# A nanobody against a DUF5615 domain-containing protein

The binder covered a patch near the C-terminus of a DUF5615 domain-containing protein from Planctomycetota, made up of a strand, helical turns and neighbouring loops. All structures and binding outcomes here were computed rather than measured.

Target: MTQAAIQFHLDECIPERVAHGLRRLDRECTTTHEAELRGATDLDHVEYCRKHAKVLVTRDRDFLRIADQGHEHAGIIFWTEKHPPSQLVRDIDALCFQTTLAELRNAVIYV

Starting nanobody: EVQLVESGGGLVQAGGSLRLSCVASGIIIEKRQLAWYRQPPGNERDWVATIVKSITLYADSVKGRFTVSRDNAKNTLYLQMNSLEPEDTATYYCWDYGLEIWGQGTLVTVSS

Here is the predicted structure of the unmutated complex.
């Protein structure tokens, strides 16, 4: 049985080169600009991701608080910034081989 | 006070198995993102495996040989290590991502 491909949404605080790196590895993603979410609230980003079944990639702790408050989401990858953007790309790619979109639902993964 | 205490390390021949334990106190591990790292002699700490909810993640070098798990009743994180190789020789640490705390480590030595 083929698993649905995991798609990502990068909030505006994630460097554009992360989107480029993911795409070079054939990982589908959108940026805040591409989703026309400039100026949108954190909850708007979460709802966009939930509606489109996209895993949110962020370094903004406000998304951790939103998840802790029980808001449903399609998964959050929280970049701790202990490693450079190139490692973030590799971590996201590796994650795709070891989990599914269903398992990521309402999960917060620190990288 | 939150503590993570690793145990189960020792000397083992190549091809052997060990199970490491990390007992937590001061926190409940069930909902936490926890990881095993290892530090080979003279090197930096390398990520080994992570567990969060039902998700387990492994470094390529250990995939298929190591299994991370937890026992919520015992508040304990485990690392089952099979088919050990000399390159697995290291001090193994458990790590809590949210609190950013380490245990003291447990030494694993794999002889050829």
């Amino acid at each position: 049985m083929t698993q649905a491909a995991i798609q990502f949404h990068l909030d505006e605080c994630i460097p554009e080169r992360v989107a480029h790196g993911l795409r070079r590895l054939d990982r589908e993603c959108t940026t805040t600009h591409e989703a026309e979410l400039r100026g949108a609230t954190d909850l708007d980003h979460v709802e966009y991701c939930r509606k489109h079944a996209k895993v949110l990639v962020t370094r903004d702790r406000d998304f951790l608080r939103i998840a802790d408050q029980g808001h449903e989401h399609a998964g959050i990858i929280f970049w701790t910034e202990k490693h450079p953007p190139s490692q973030l790309v590799r971590d996201i790619d590796a994650l795709c081989f070891q989990t599914t979109l269903a398992e990521l639902r309402n999960a917060v993964i620190y990288v | 006070e939150v503590q993570l205490v690793e145990s189960g390390g020792g000397l083992v021949q190549a091809g052997g198995s060990l199970r490491l334990s990390c007992v937590a106190s001061g926190i409940i591990i069930e909902k936490r993102q926890l990881a095993w790292y290892r530090q080979p002699p003279g090197n930096e700490r390398d990520w080994v495996a992570t567990i969060v909810k039902s998700i387990t993640l492994y470094a390529d070098s250990v995939k298929g040989r190591f299994t991370v798990s937890r026992d919520n009743a015992k508040n304990t994180l485990y690392l089952q290590m099979n088919s050990l190789e000399p390159e697995d020789t290291a001090t193994y640490y458990c790590w809590d991502y949210g609190l950013e705390i380490w245990g003291q480590g447990t030494l694993v030595t794999v002889s050829s």

Residues are numbered sequentially along each chain, without an antibody numbering scheme. Binder Q33 (CDR1) and Y97 (CDR3) met the target strand at Y110, while CDR2 reached across target Q98, E103, L104, A107 and I109. Binder E100 formed a salt bridge with target K82. Every mutation was made in the binder, on the best design so far.

## The strand and the adjoining helices

With Y97->P, the binder was predicted to bind more tightly. Proline packed against target Y110, as tyrosine had, so the contacts did not explain the gain, though a stiffer CDR3 may have helped. The mutation was carried forward.

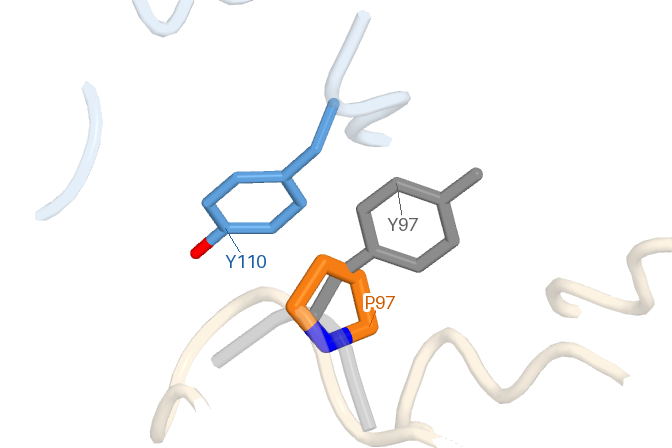
Y97->P beside target Y110, with the old side chain gray, the new one orange and target residues blue. Only one of the repeated predictions is pictured each time, with dashes for its possible hydrogen bonds; the text follows the consensus of the predictions, so the two can differ.

The predicted interface for K53->M was worse than that of the best design so far. Lysine had hydrogen-bonded to the backbone of target R105 and rested on A107. Methionine, whose side chain cannot donate that bond, lay against target A107 and E103 in a shifted pose. Binder S54 gained hydrogen bonds, but binder I55 left target E103 and L104 for L95, and binder L57 left target Q98.

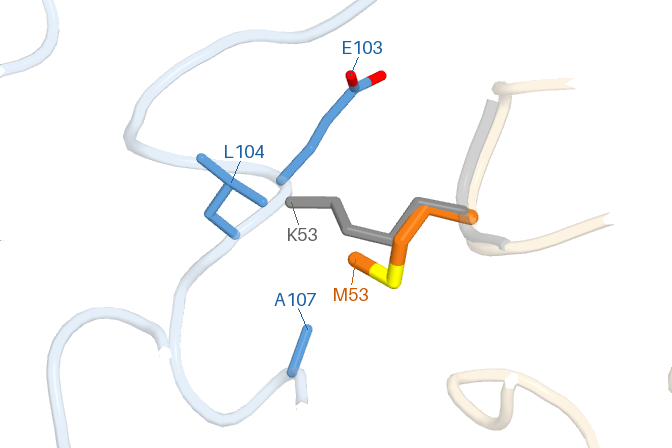
K53->M with target E103, L104 and A107, the old binder laid onto the new pose.

The I55->T/G98->P variant showed far poorer predicted binding, and could not be placed reliably on the target. Binder I55 had packed against target E103 and L104, while binder G98 in CDR3 only grazed target Y110. A smaller, polar threonine or a constraining proline could each have been responsible.

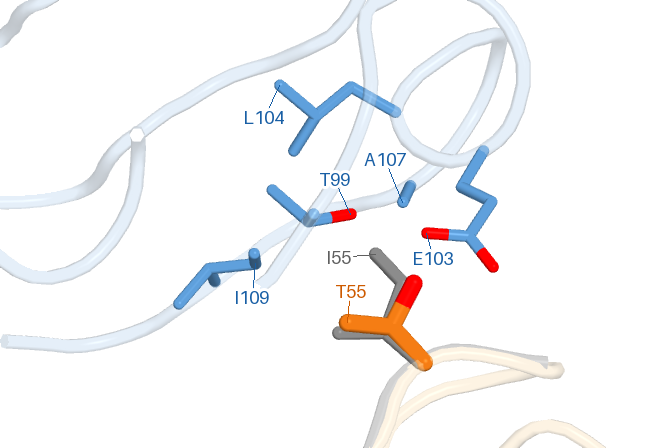
I55->T laid onto the earlier pose, with target T99, E103, L104, A107 and I109.

S54->Y was predicted to reduce binding. The CDR2 serine had only brushed target E103, whereas tyrosine packed against it and hydrogen-bonded to the backbone of target A102. The added contacts did not account for the decline.

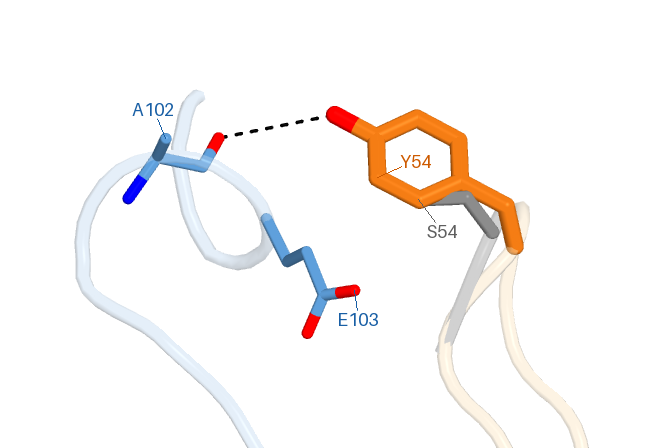
S54->Y beside target A102 and E103.

## Around target Y110 and E103

For G98->M, computed affinity was lowered. Methionine made only glancing contact with target R61 and Y110, the pose moved, and the salt bridge from binder E100 to target K82 disappeared. The loop may have needed glycine's small size or backbone freedom.

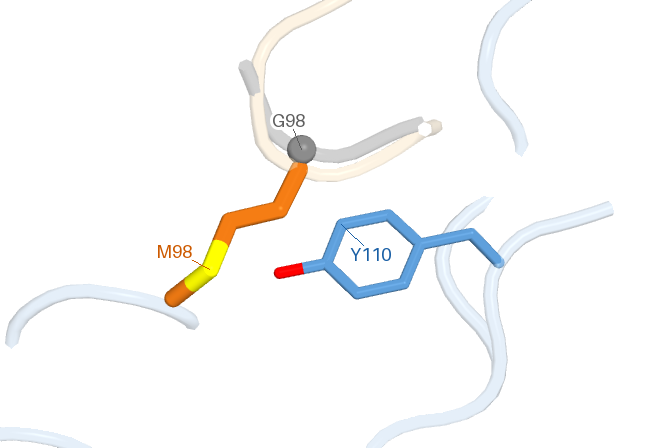
G98->M beside target Y110.

With Q33->V, the binder was predicted to bind far less tightly, and no dependable pose emerged. Glutamine had packed against target Y110 and hydrogen-bonded to its backbone. Valine is shorter and has no polar group, so it probably removed an anchor on the strand.

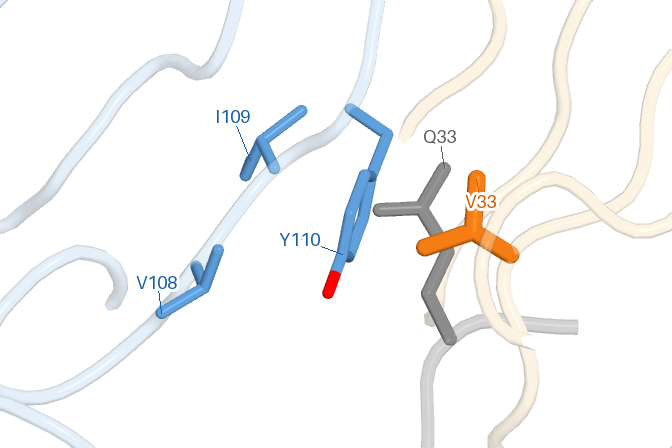
Q33->V with target V108, I109 and Y110.

The modelled interface for G98->F was far worse than that of the best design so far. Where glycine had skimmed target Y110, phenylalanine left the binder without a trustworthy placement. As with methionine, bulk or lost flexibility was a plausible cause.

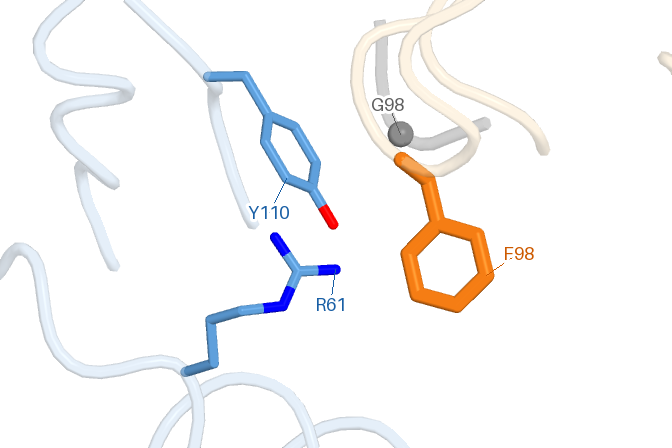
G98->F with target R61 and Y110.

The S54->N variant showed essentially unchanged predicted binding and was not kept. Asparagine, like serine, just brushed target E103, suggesting that either small polar residue suited this edge of the site.

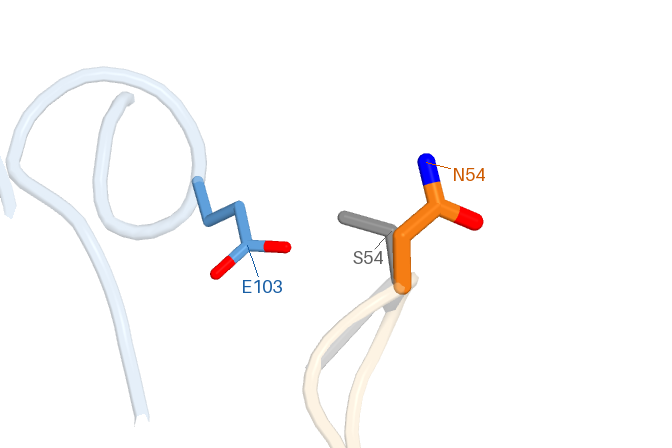
S54->N beside target E103.

## CDR2 along the target helices and loops

Y58->V/E100->S was predicted to reduce binding greatly. Binder position 58 kept its hydrogen bond to target Q98, which came from the binder's backbone. Serine at 100, however, lost the salt bridge to target K82 and made no lasting contact. The missing charge pair was the visible change, but neither mutation was tested alone.

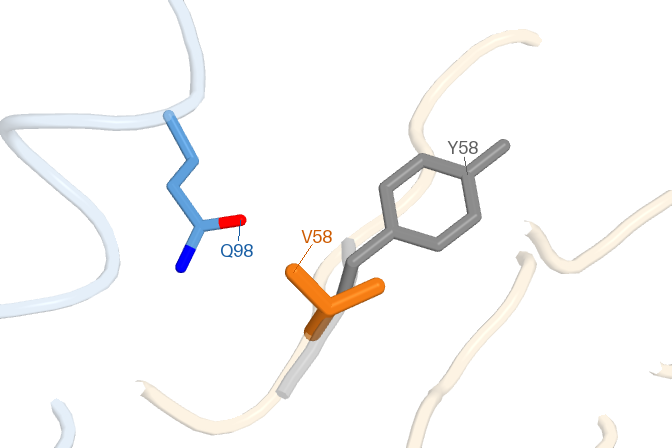
Y58->V beside target Q98.

For L57->A, computed affinity fell sharply, and the binder's placement became uncertain. Leucine had packed against target Q98 in a helix, and alanine's lone methyl group was probably too short to stand in for it.

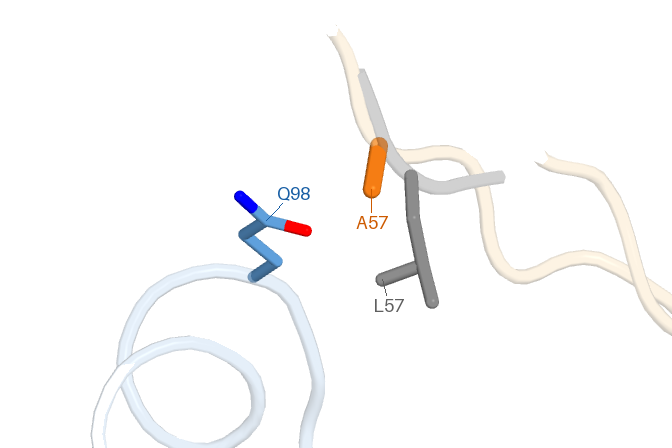
L57->A beside target Q98.

With S54->Y/L57->E, the binder was expected to bind far less tightly and had no reliable pose. S54->Y alone had been less damaging, so glutamate probably added to the loss by putting a charge where leucine had lain against target Q98.

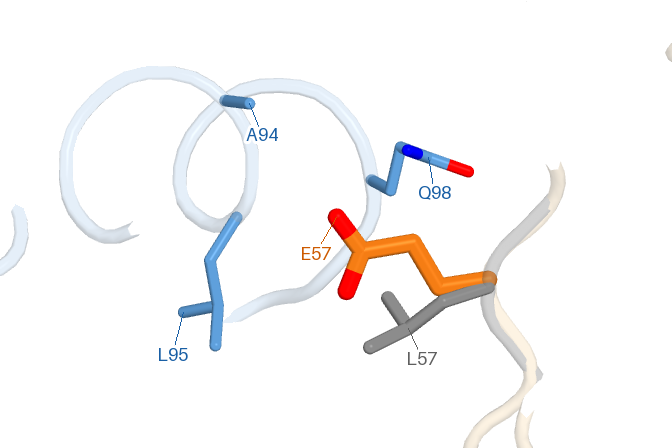
L57->E laid onto the earlier pose, with target A94, L95 and Q98.

The predicted interface for T56->L was better than that of the best design so far. Both residues made only marginal contact with target Q98, so direct packing did not explain the result. Leucine may instead have influenced the shape of CDR2. It was carried forward alongside P97.

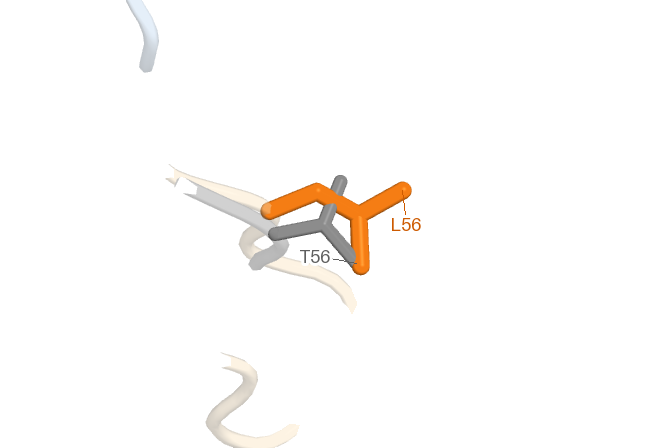
T56->L, with no target residue close enough to be drawn.

The K53->T variant showed far poorer predicted binding, with no credible pose. Threonine was presumably too short to reach the backbone of target R105 or cover A107 as lysine had. Together with the methionine result, this suggested a need for both length and a hydrogen-bond donor.

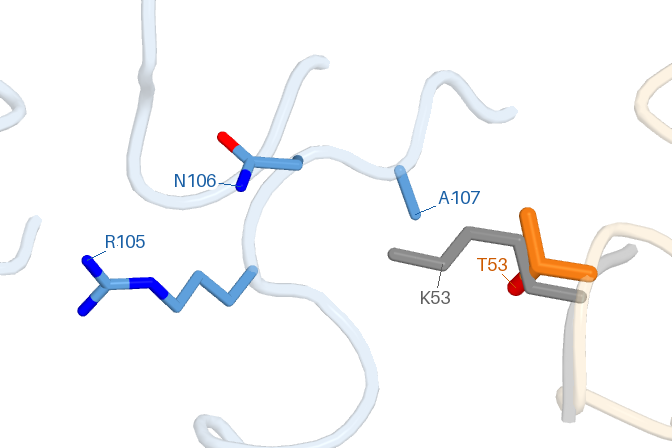
K53->T with target R105, N106 and A107.

## Target K82, Q98 and Y110

R32->H/W95->Y was predicted to enhance binding. Neither arginine nor histidine at binder position 32 in CDR1 touched the target consistently. In CDR3, tyrosine at 95 came into light contact with target K82, which tryptophan had not done. That small difference could not settle which mutation helped, and both were carried forward.

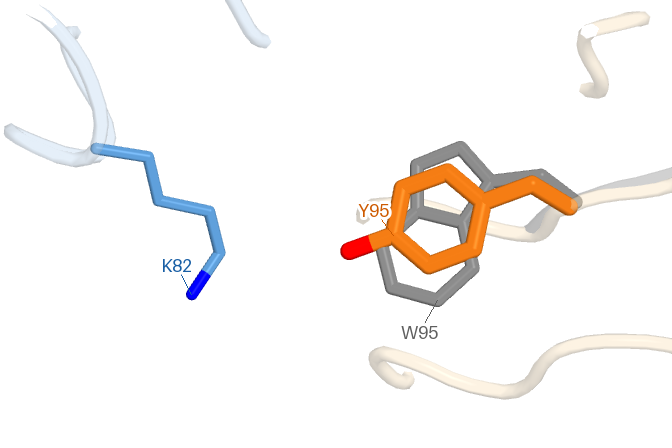
W95->Y beside target K82.

For Y95->R, computed affinity was greatly lowered. Arginine replaced a neutral ring with a positive charge close to target K82, and repulsion between the two was the likely cause.

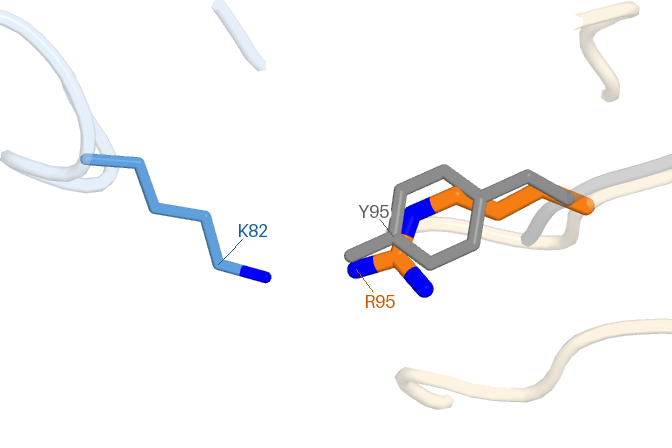
Y95->R beside target K82.

With L57->M/G98->H, the binder was predicted to bind far less tightly. Methionine kept the packing on target Q98 and added target L95, while histidine packed against target Y110 and hydrogen-bonded to it. These richer contacts did not explain the loss. It matched the earlier replacements of binder G98, although methionine's share was unknown.

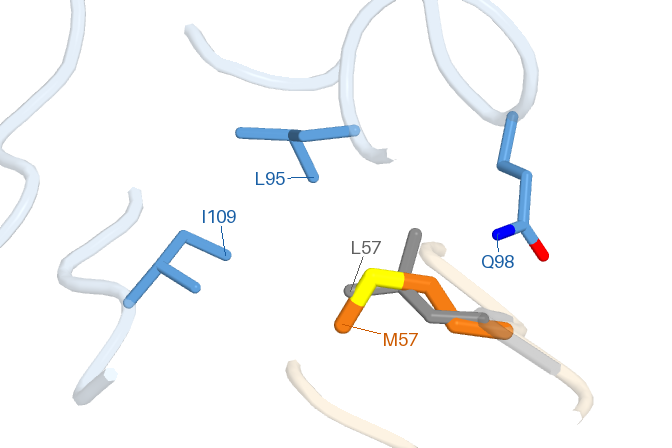
L57->M with target L95, Q98 and I109.

The modelled interface for Y95->W/P97->Y was worse than that of the best design so far. Restoring these two starting residues removed the light touch on target K82, preserved packing on target Y110 and let binder L57 reach target L95. The decline agreed with the earlier gain from P97, so it did not establish a separate benefit for Y95.

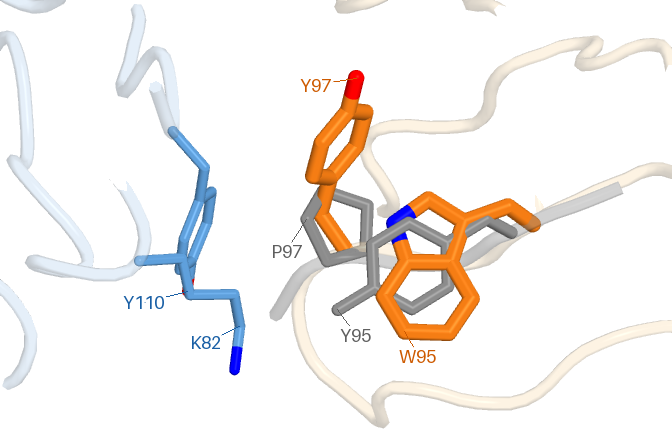
P97->Y and Y95->W with target K82 and Y110.

The Y58->R/G98->L variant showed far poorer predicted binding and could not be positioned with confidence. Before the change, the backbone of binder Y58 had hydrogen-bonded to target Q98, and binder G98 had grazed target Y110. Losing the glycine may have been enough, but arginine's effect was not isolated.

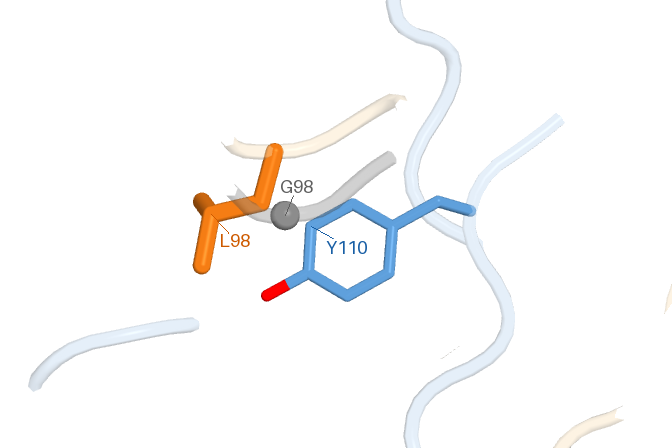
G98->L beside target Y110.

## What this target wants from a binder

The best design overall carried R32->H/T56->L/W95->Y/Y97->P. Its predicted binding was far better than that of the starting nanobody, and its interface was modelled with moderate confidence.

Final nanobody: EVQLVESGGGLVQAGGSLRLSCVASGIIIEKHQLAWYRQPPGNERDWVATIVKSILLYADSVKGRFTVSRDNAKNTLYLQMNSLEPEDTATYYCYDPGLEIWGQGTLVTVSS

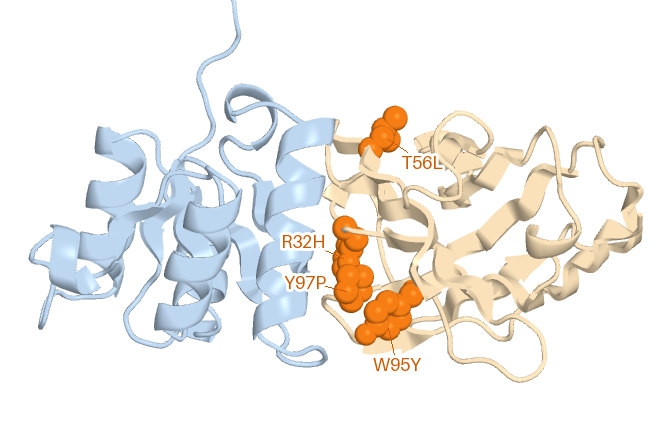
The final complex, with the target pale blue, the binder pale orange and the side chains that differ from the start as orange spheres.

The predictions favored long side chains with polar tips where the binder met the target's backbone: binder Q33 at target Y110, and binder K53 at target R105. They also favored a nonpolar side chain larger than alanine at binder position 57, with leucine resting on target Q98. Binder V52 on target I109, binder I55 on target E103 and L104, and the backbone bond from binder Y58 to target Q98 completed the CDR2 face, though none was tested alone. At the margin, binder position 54 did better with serine or asparagine than tyrosine, and position 56 did better with leucine than threonine.

In CDR3, the predictions favored proline at 97 against target Y110, followed by glycine at 98. Near target K82, they were consistent with keeping acidic binder E100 and a neutral residue at 95. They argued against a positive charge beside that lysine, shortening binder residues 33, 53 or 57, and adding bulk at binder position 98. Extra contacts alone were a poor guide, since several variants gained them while losing predicted affinity.